# Shaping an antibody Fv against an archaeal thioredoxin

The target is an archaeal thioredoxin, from a family of small proteins known for thiol–disulfide exchange. Its site combines a largely hydrophobic helical surface with a neighbouring loop that carries an arginine.

Target sequence: MASPVDVDENRLDGFLGDNPVAVIDFWGVSCMPCKVMDPLIDQLAEEYSGRCAFGKFRVDGKWKLVGRRYNVMSVPTLLVYKDGKNVKRMTGYSPRSTIKTLRDTIEALV

Starting Fv: VH: QVQLQESGPGLVEPSGTLSLTCAVSGGSIIGNYWWTWVRQTPGTGLEWIGEINYDGKTNYNPSLKSRVTISVDKSKNQFSLKLSSVIAADTAAYYCARFDDNNIAFDYWGQGTLVTVSS VL: DIQMTQSPSSLSASVGDRVSITCRASQNIFSALNWYQQKPGKAPKLLINAYGNLQSGVPSRVSGSGSGTDFTLTISSLQSEDFATYYCQQELGLPPTFGQGTKVEIK

Folding the sequences together gives this model.
Amino acid sequence: MASPVDVDENRLDGFLGDNPVAVIDFWGVSCMPCKVMDPLIDQLAEEYSGRCAFGKFRVDGKWKLVGRRYNVMSVPTLLVYKDGKNVKRMTGYSPRSTIKTLRDTIEALV
Amino acid sequence: QVQLQESGPGLVEPSGTLSLTCAVSGGSIIGNYWWTWVRQTPGTGLEWIGEINYDGKTNYNPSLKSRVTISVDKSKNQFSLKLSSVIAADTAAYYCARFDDNNIAFDYWGQGTLVTVSS
Amino acid sequence: DIQMTQSPSSLSASVGDRVSITCRASQNIFSALNWYQQKPGKAPKLLINAYGNLQSGVPSRVSGSGSGTDFTLTISSLQSEDFATYYCQQELGLPPTFGQGTKVEIK
Repeated sequence: MASPVDVDENRLDGFLGDNPVAVIDFWGVSCMPCKVMDPLIDQLAEEYSGRCAFGKFRVDGKWKLVGRRYNVMSVPTLLVYKDGKNVKRMTGYSPRSTIKTLRDTIEALV
Repeated sequence: QVQLQESGPGLVEPSGTLSLTCAVSGGSIIGNYWWTWVRQTPGTGLEWIGEINYDGKTNYNPSLKSRVTISVDKSKNQFSLKLSSVIAADTAAYYCARFDDNNIAFDYWGQGTLVTVSS
Repeated sequence: DIQMTQSPSSLSASVGDRVSITCRASQNIFSALNWYQQKPGKAPKLLINAYGNLQSGVPSRVSGSGSGTDFTLTISSLQSEDFATYYCQQELGLPPTFGQGTKVEIK
């Protein structure tokens, strides 16, 4: 069963190298929108098993690093990669659009 | 503090068009909001009609989609509802409300206005 | 559409009572549920959003719990201003849908 893989700054480059289409979910422990979004991301990871890989990057204690390296300034933030290149950035969670936009983005890449 | 106020005719003839305006005060219509119409009857309870954002993107209840138009006027800080081809079952209290994308809830509501469909 | 079913449809209670209102979704909505209070002749008022945040001016005796398909609104010590109708509302998908309401009446 496919589920999102925990990644960090040491594993992310390898994860992106192994997966032509990837979504990285930057999240934090105290982020309530992240908690609402988590099960929806889990469902997408299952749905796209074998076609799009999902990683989860915990930002707690790493704000300076994620800001500098990935330009991530808030959570949740979704970064979509194609062949290691960031092709889409989505900040925040909207019940009206976030999952739909993510799905549409993935469909255009797979 | 944000306040919403519905206005429009309280009586509409069958097959006519129900037309309401919601005036927004104490805050801007611009932002991460969906400006929403909801109606209520004792028989159907609360029914979401549709919504519009300040850019003009709309979402409509599939059950009403063919008859509903929601518009926004940023210069007047207002949004509106038109429901065409009305029937008696469209008699209801109509509320405008603000959906706040950041709080994922309808946090401000107008006081509501009764619209009766009658000849 | 995601159907929201509340129970009971009405209840009678006295000041000081603990009351609980349940809301069931026709499918898993995770935690995407809001609660509203409505008094006669007034619009609904948001009490608790889907993040679990109690809205400004809502007393701490009001709380929400649950996830998945089963949710509960609890008023731990009922006060006179709490006699009203309560609605749950799912925010997982469009159209957003409301429960049919639970009327809390004085005994």

All structures and binding outcomes here are computed predictions, and none comes from an experiment. Antibody residues carry H: or L: for the heavy or light chain, and target residues have no prefix. Numbering is sequential along each chain.

At the start, L:Phe30 and L:Tyr51 cover the helical surface between Met32 and Gln43. The heavy chain meets the loop at Ser94, Pro95 and Arg96, where H:Glu51 and L:Glu91 both form salt bridges with the arginine.

## Step 1

Changing L:phenylalanine 30 to glutamine and L:tyrosine 51 to methionine is predicted to be severely damaging. In the starting design, the phenylalanine lies against Pro39, Leu40 and Gln43, and the tyrosine against Met32, Pro33 and Val36. The variant cannot be placed reliably, perhaps because flexible chains are poor substitutes for broad, rigid rings.

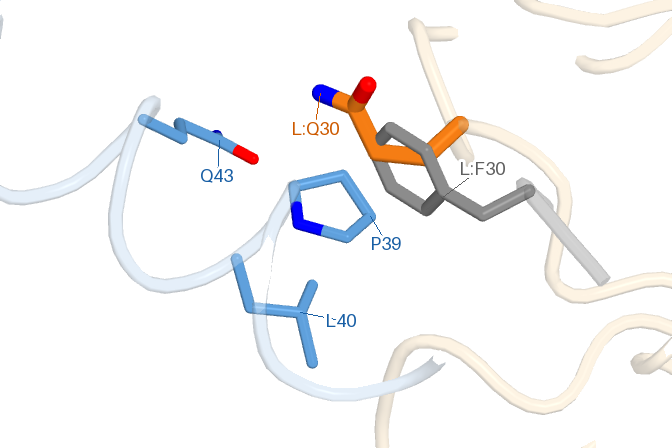
L:phenylalanine 30 to glutamine beside Pro39, Leu40 and Gln43, with the old side chain gray, the new one orange and target residues blue. In every panel, a dashed line is a polar contact in that particular model; the text counts only contacts that most of the models share.

## Step 2

With H:aspartate 101 to glutamate and L:leucine 92 to isoleucine, the Fv is predicted to bind more tightly and becomes the current lead. The longer acid keeps the hydrogen bond to Ser94 while its packing moves from that serine to Arg96. L:Ile92 rests against Leu40, which the leucine only grazed. Either edit could supply the gain.

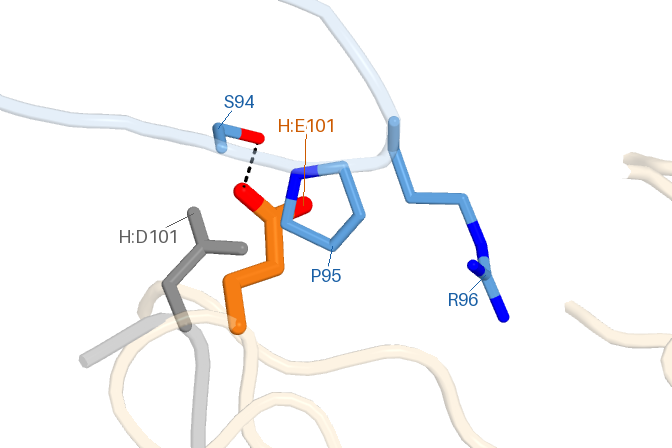
H:aspartate 101 to glutamate, with Ser94, Pro95 and Arg96.

## Step 3

The pair H:tryptophan 34 to threonine and H:phenylalanine 99 to leucine comes out far behind in the prediction. In the current lead both rings press on Arg96, and H:Phe99 also meets Pro95. Aromatic faces suit arginine's flat guanidinium group, so their loss may explain why no dependable pose emerges.

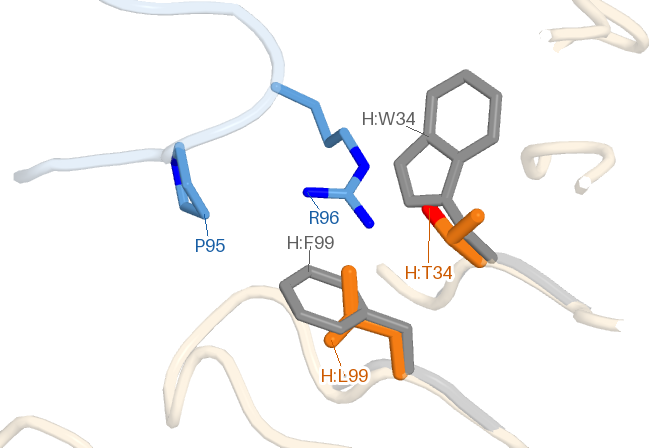
H:phenylalanine 99 to leucine and H:tryptophan 34 to threonine, overlaid on the earlier pose beside Pro95 and Arg96.

## Step 4

Together, H:serine 28 to alanine, H:tyrosine 54 to histidine and L:alanine 32 to leucine are predicted to be advantageous, and all are kept. Neither heavy-chain position has a lasting target contact before or after. L:Leu32 settles onto Val36, which alanine scarcely reached. Added hydrophobic contact is the likeliest explanation, though that edit is not tested alone.

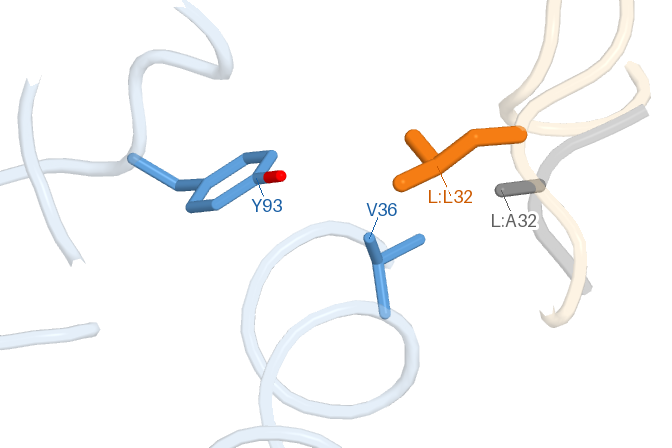
L:alanine 32 to leucine, with Val36 and Tyr93.

## Step 5

A variant carrying H:asparagine 59 to tyrosine, L:leucine 32 to phenylalanine and L:tyrosine 51 to phenylalanine is far less likely to bind, by the model. Rings replace an asparagine that brushes Arg96 and the leucine on Val36, while L:Tyr51 loses its hydroxyl. Crowding or the missing hydroxyl could matter, but there is no trustworthy structure to tell them apart.

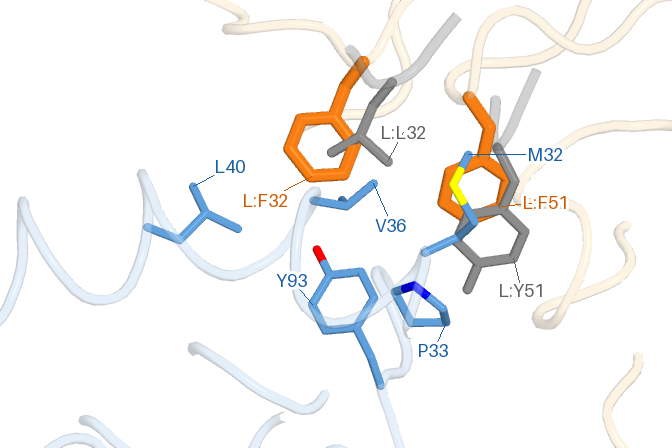
L:tyrosine 51 and L:leucine 32, each to phenylalanine, with Met32, Pro33, Val36, Leu40 and Tyr93.

## Step 6

Editing H:aspartate 55 to glutamate, H:alanine 105 to glycine and L:serine 31 to threonine gives a design that is superior by the score, and it takes over as the current lead. The heavy-chain positions make no consistent target contact, and L:Thr31 skims Val36 just as serine did. The contacts do not explain this gain.

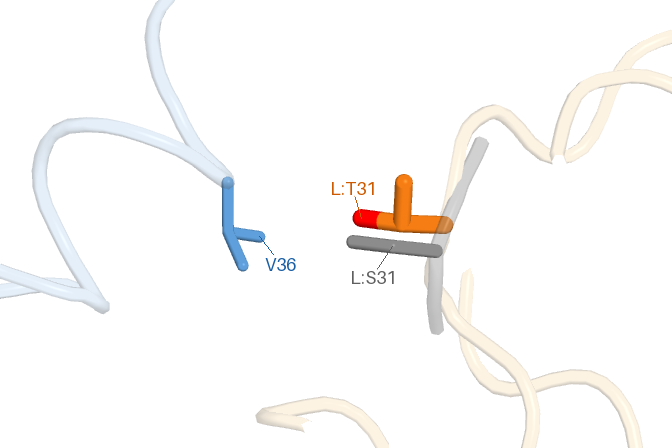
L:serine 31 to threonine beside Val36.

## Step 7

The combination of H:tryptophan 34 to proline, H:glutamate 51 to tyrosine and H:phenylalanine 99 to tyrosine is predicted to bind far more weakly. All three original residues touch Arg96. The edits remove one of its salt-bridge partners and an aromatic neighbour, and proline may also strain the backbone. The resulting pose is too uncertain to interpret.

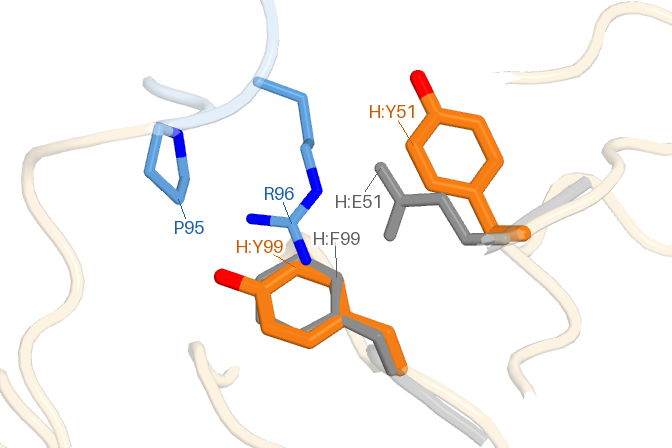
H:phenylalanine 99 and H:glutamate 51, each to tyrosine, overlaid on the earlier pose beside Pro95 and Arg96.

## Step 8

Changing H:isoleucine 104 to leucine, L:phenylalanine 30 to leucine and L:tyrosine 51 to histidine leaves the Fv far inferior by the score. H:Ile104 by now touches both Tyr93 and Pro95, whereas leucine keeps only Pro95. L:Leu30 trades Pro39 for Leu44, and L:His51 merely grazes Val36.

The antibody shifts, gaining backbone hydrogen bonds from L:Asn28 to Arg103 and from L:Thr31 to Gln43. These apparently fail to offset the losses, which include the H:Glu101 bond to Ser94 and the L:Leu32 contact with Val36.

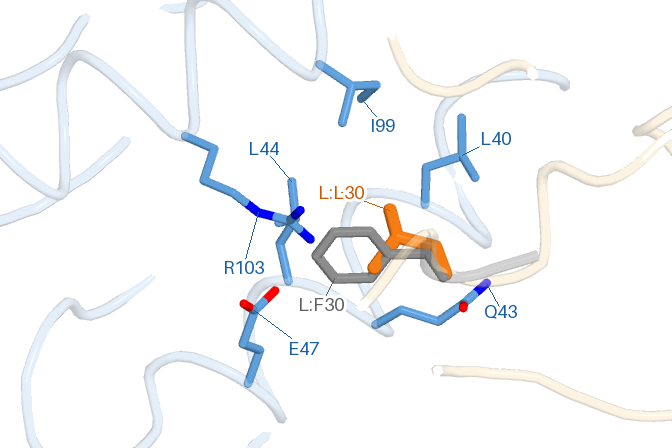
L:phenylalanine 30 to leucine near Leu40, Gln43 and Leu44, with the old binder overlaid on the new pose.

## Step 9

The edits H:isoleucine 104 to valine, L:leucine 32 to threonine and L:tyrosine 51 to leucine are together predicted to be highly damaging. Each shrinks a contacting side chain, the first at Tyr93 and Pro95 and the others around Val36. No convincing complex forms in the model, plausibly because both halves of the site lose nonpolar cover.

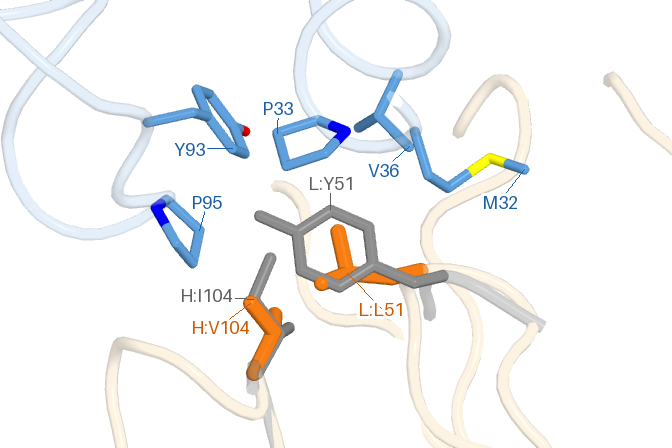
L:tyrosine 51 to leucine and H:isoleucine 104 to valine, overlaid on the earlier pose with Met32, Pro33, Val36, Tyr93 and Pro95.

## Step 10

With H:phenylalanine 99 to tryptophan, H:isoleucine 104 to tryptophan and L:tyrosine 51 to valine, the design falls far behind the current lead in the prediction. Both tryptophans retain their predecessors' loop partners, but L:Val51 loses hold of the helix. The Fv moves, and L:Phe30 slides from Pro39 and Leu40 to Lys35 and Val36. Extra bulk on one side and less on the other may tilt it.

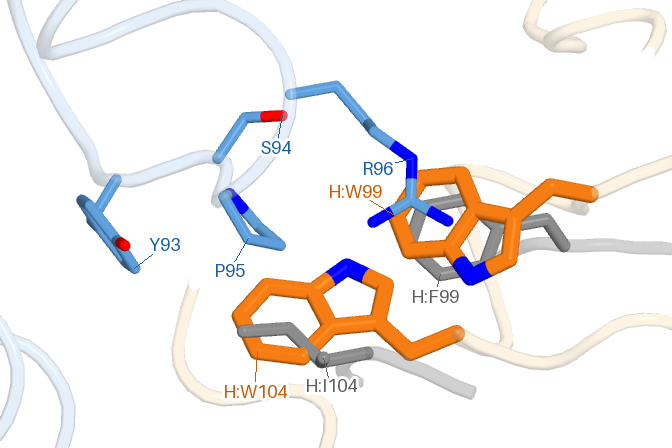
H:isoleucine 104 and H:phenylalanine 99, each to tryptophan, with Tyr93, Ser94, Pro95 and Arg96.

## Step 11

Changing H:tryptophan 34 to tyrosine and L:threonine 31 to leucine yields an Fv predicted to bind more tightly, and both edits carry forward. Tyrosine preserves an aromatic contact with Arg96. L:Leu31 sits against Val36, which threonine only skimmed. Fuller burial of that valine is a reasonable explanation, although the tyrosine may contribute too.

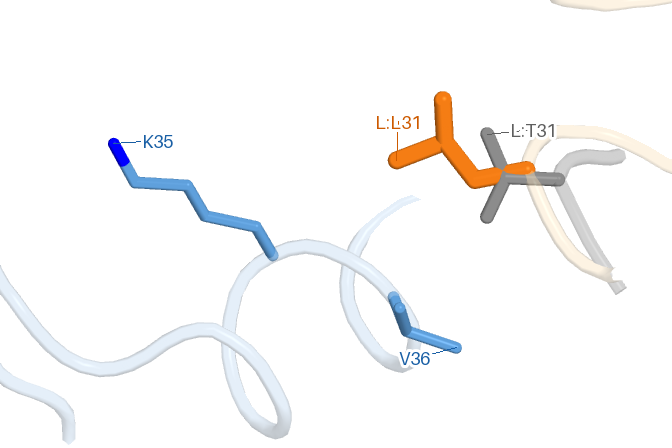
L:threonine 31 to leucine, with Lys35 and Val36.

## Step 12

After H:phenylalanine 99 to aspartate, H:isoleucine 104 to leucine and L:leucine 31 to aspartate, the antibody is much less likely to bind, by the model. It has no well-defined placement. Acids replace nonpolar groups that lay against Pro95 and Val36, and burying those charges is probably costly even with Arg96 nearby.

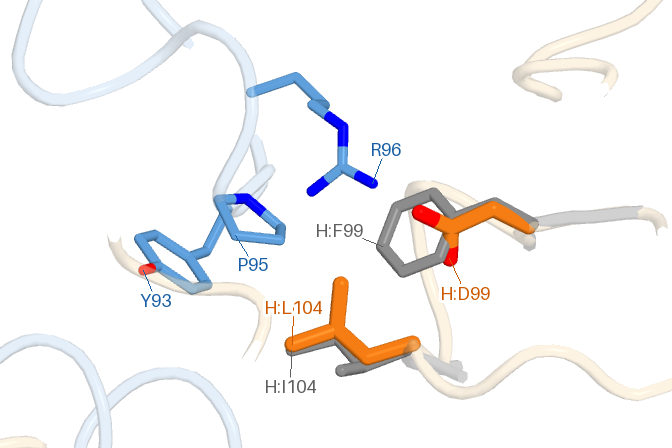
H:phenylalanine 99 to aspartate and H:isoleucine 104 to leucine, overlaid on the earlier pose with Tyr93, Pro95 and Arg96.

## Step 13

A design with H:tyrosine 34 to asparagine, H:phenylalanine 99 to serine and L:tyrosine 51 to alanine is predicted to bind more weakly. H:Asn34 only brushes Ser94 and Arg96, and the other two positions lose their regular contacts. The Fv repositions, bringing H:Asn102 onto Met32 and Pro33 and letting H:Asn103 hydrogen-bond to the Tyr93 backbone. That may soften the cost of removing three rings.

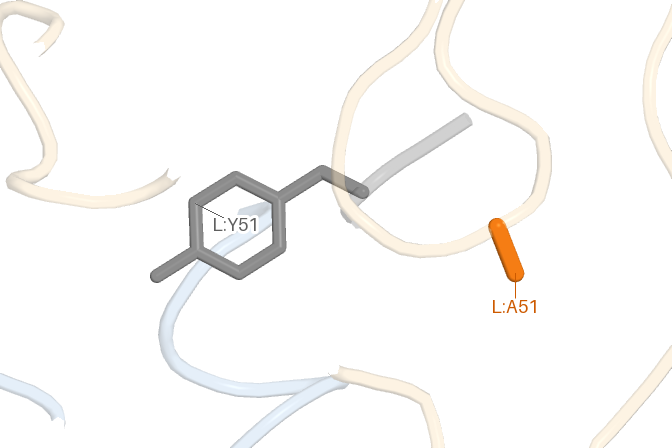
L:tyrosine 51 to alanine, with the old binder overlaid on the new pose.

## Step 14

Combining H:phenylalanine 99 to isoleucine, L:phenylalanine 30 to histidine and L:leucine 94 to tyrosine is greatly inferior by the score. H:Ile99 keeps Arg96 but loses Pro95, and H:Ile104 lets go of Tyr93. Yet L:His30 still covers Pro39 and Leu40 and hydrogen-bonds to Gln43, while L:Tyr94 stays on Arg96. Looser loop packing may contribute, but the contacts hardly account for so large a drop.

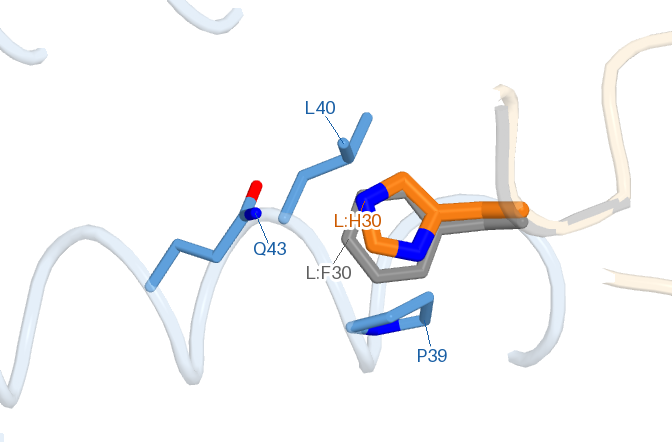
L:phenylalanine 30 to histidine, with Pro39, Leu40 and Gln43.

## Step 15

Switching L:leucine 31 to tryptophan and L:tyrosine 51 to arginine is predicted to be very damaging, so the current lead stands. A bulky ring replaces the leucine on Val36, and a charge replaces the ring over Met32, Pro33 and Val36. Both could suit this nonpolar patch poorly, though the model offers no reliable pose to check.

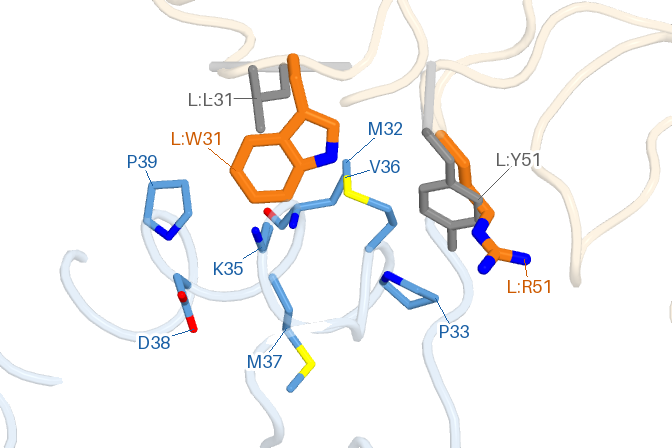
L:leucine 31 to tryptophan and L:tyrosine 51 to arginine, overlaid on the earlier pose near Met32, Pro33, Lys35 and Val36.

## The resulting design

The best design is the one from step 11. It carries the edits of steps 2, 4, 6 and 11, with L:Leu31 superseding L:Thr31. It comes out far ahead of the start in the prediction, and its interface is modelled with confidence.

Final Fv: VH: QVQLQESGPGLVEPSGTLSLTCAVSGGAIIGNYYWTWVRQTPGTGLEWIGEINHEGKTNYNPSLKSRVTISVDKSKNQFSLKLSSVIAADTAAYYCARFDENNIGFDYWGQGTLVTVSS VL: DIQMTQSPSSLSASVGDRVSITCRASQNIFLLLNWYQQKPGKAPKLLINAYGNLQSGVPSRVSGSGSGTDFTLTISSLQSEDFATYYCQQEIGLPPTFGQGTKVEIK

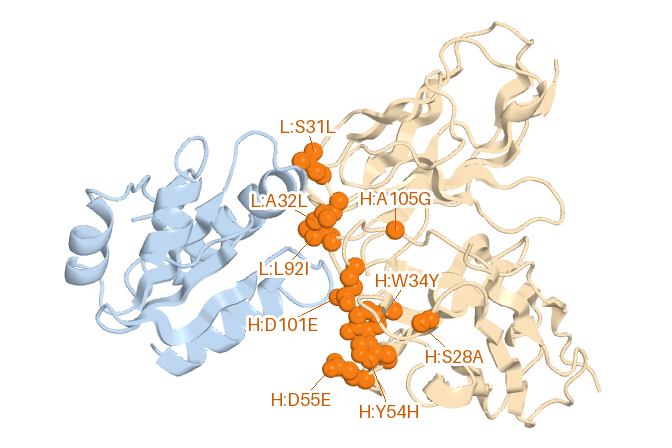
The final complex, with the target pale blue, the binder pale orange and side chains that differ from the start as orange spheres.

## What this target wants

At the loop, the predictions favor surrounding Arg96 with the acids H:Glu51 and L:Glu91, the rings of H:Tyr34 and H:Phe99, and the aliphatic L:Leu94. Alongside them, H:Glu101 hydrogen-bonds to Ser94 and the branched H:Ile104 covers Tyr93 and Pro95.

On the helical surface, they favor L:Phe30 over Pro39, Leu40 and Gln43, and L:Tyr51 over Met32, Pro33 and Val36. Medium-sized hydrophobic side chains, L:Leu31 and L:Leu32, complete the packing around Val36.

They disfavor designs that strip away these rings, put charge against the nonpolar patches or add bulky aromatics around Val36. Every variant replacing L:Phe30, L:Tyr51, H:Phe99 or H:Ile104 falls behind, even with a similar residue, although accompanying edits leave each individual cost uncertain. The predicted gains come in designs that preserve this core, most of which also turn a glancing contact at its edge into fuller aliphatic packing.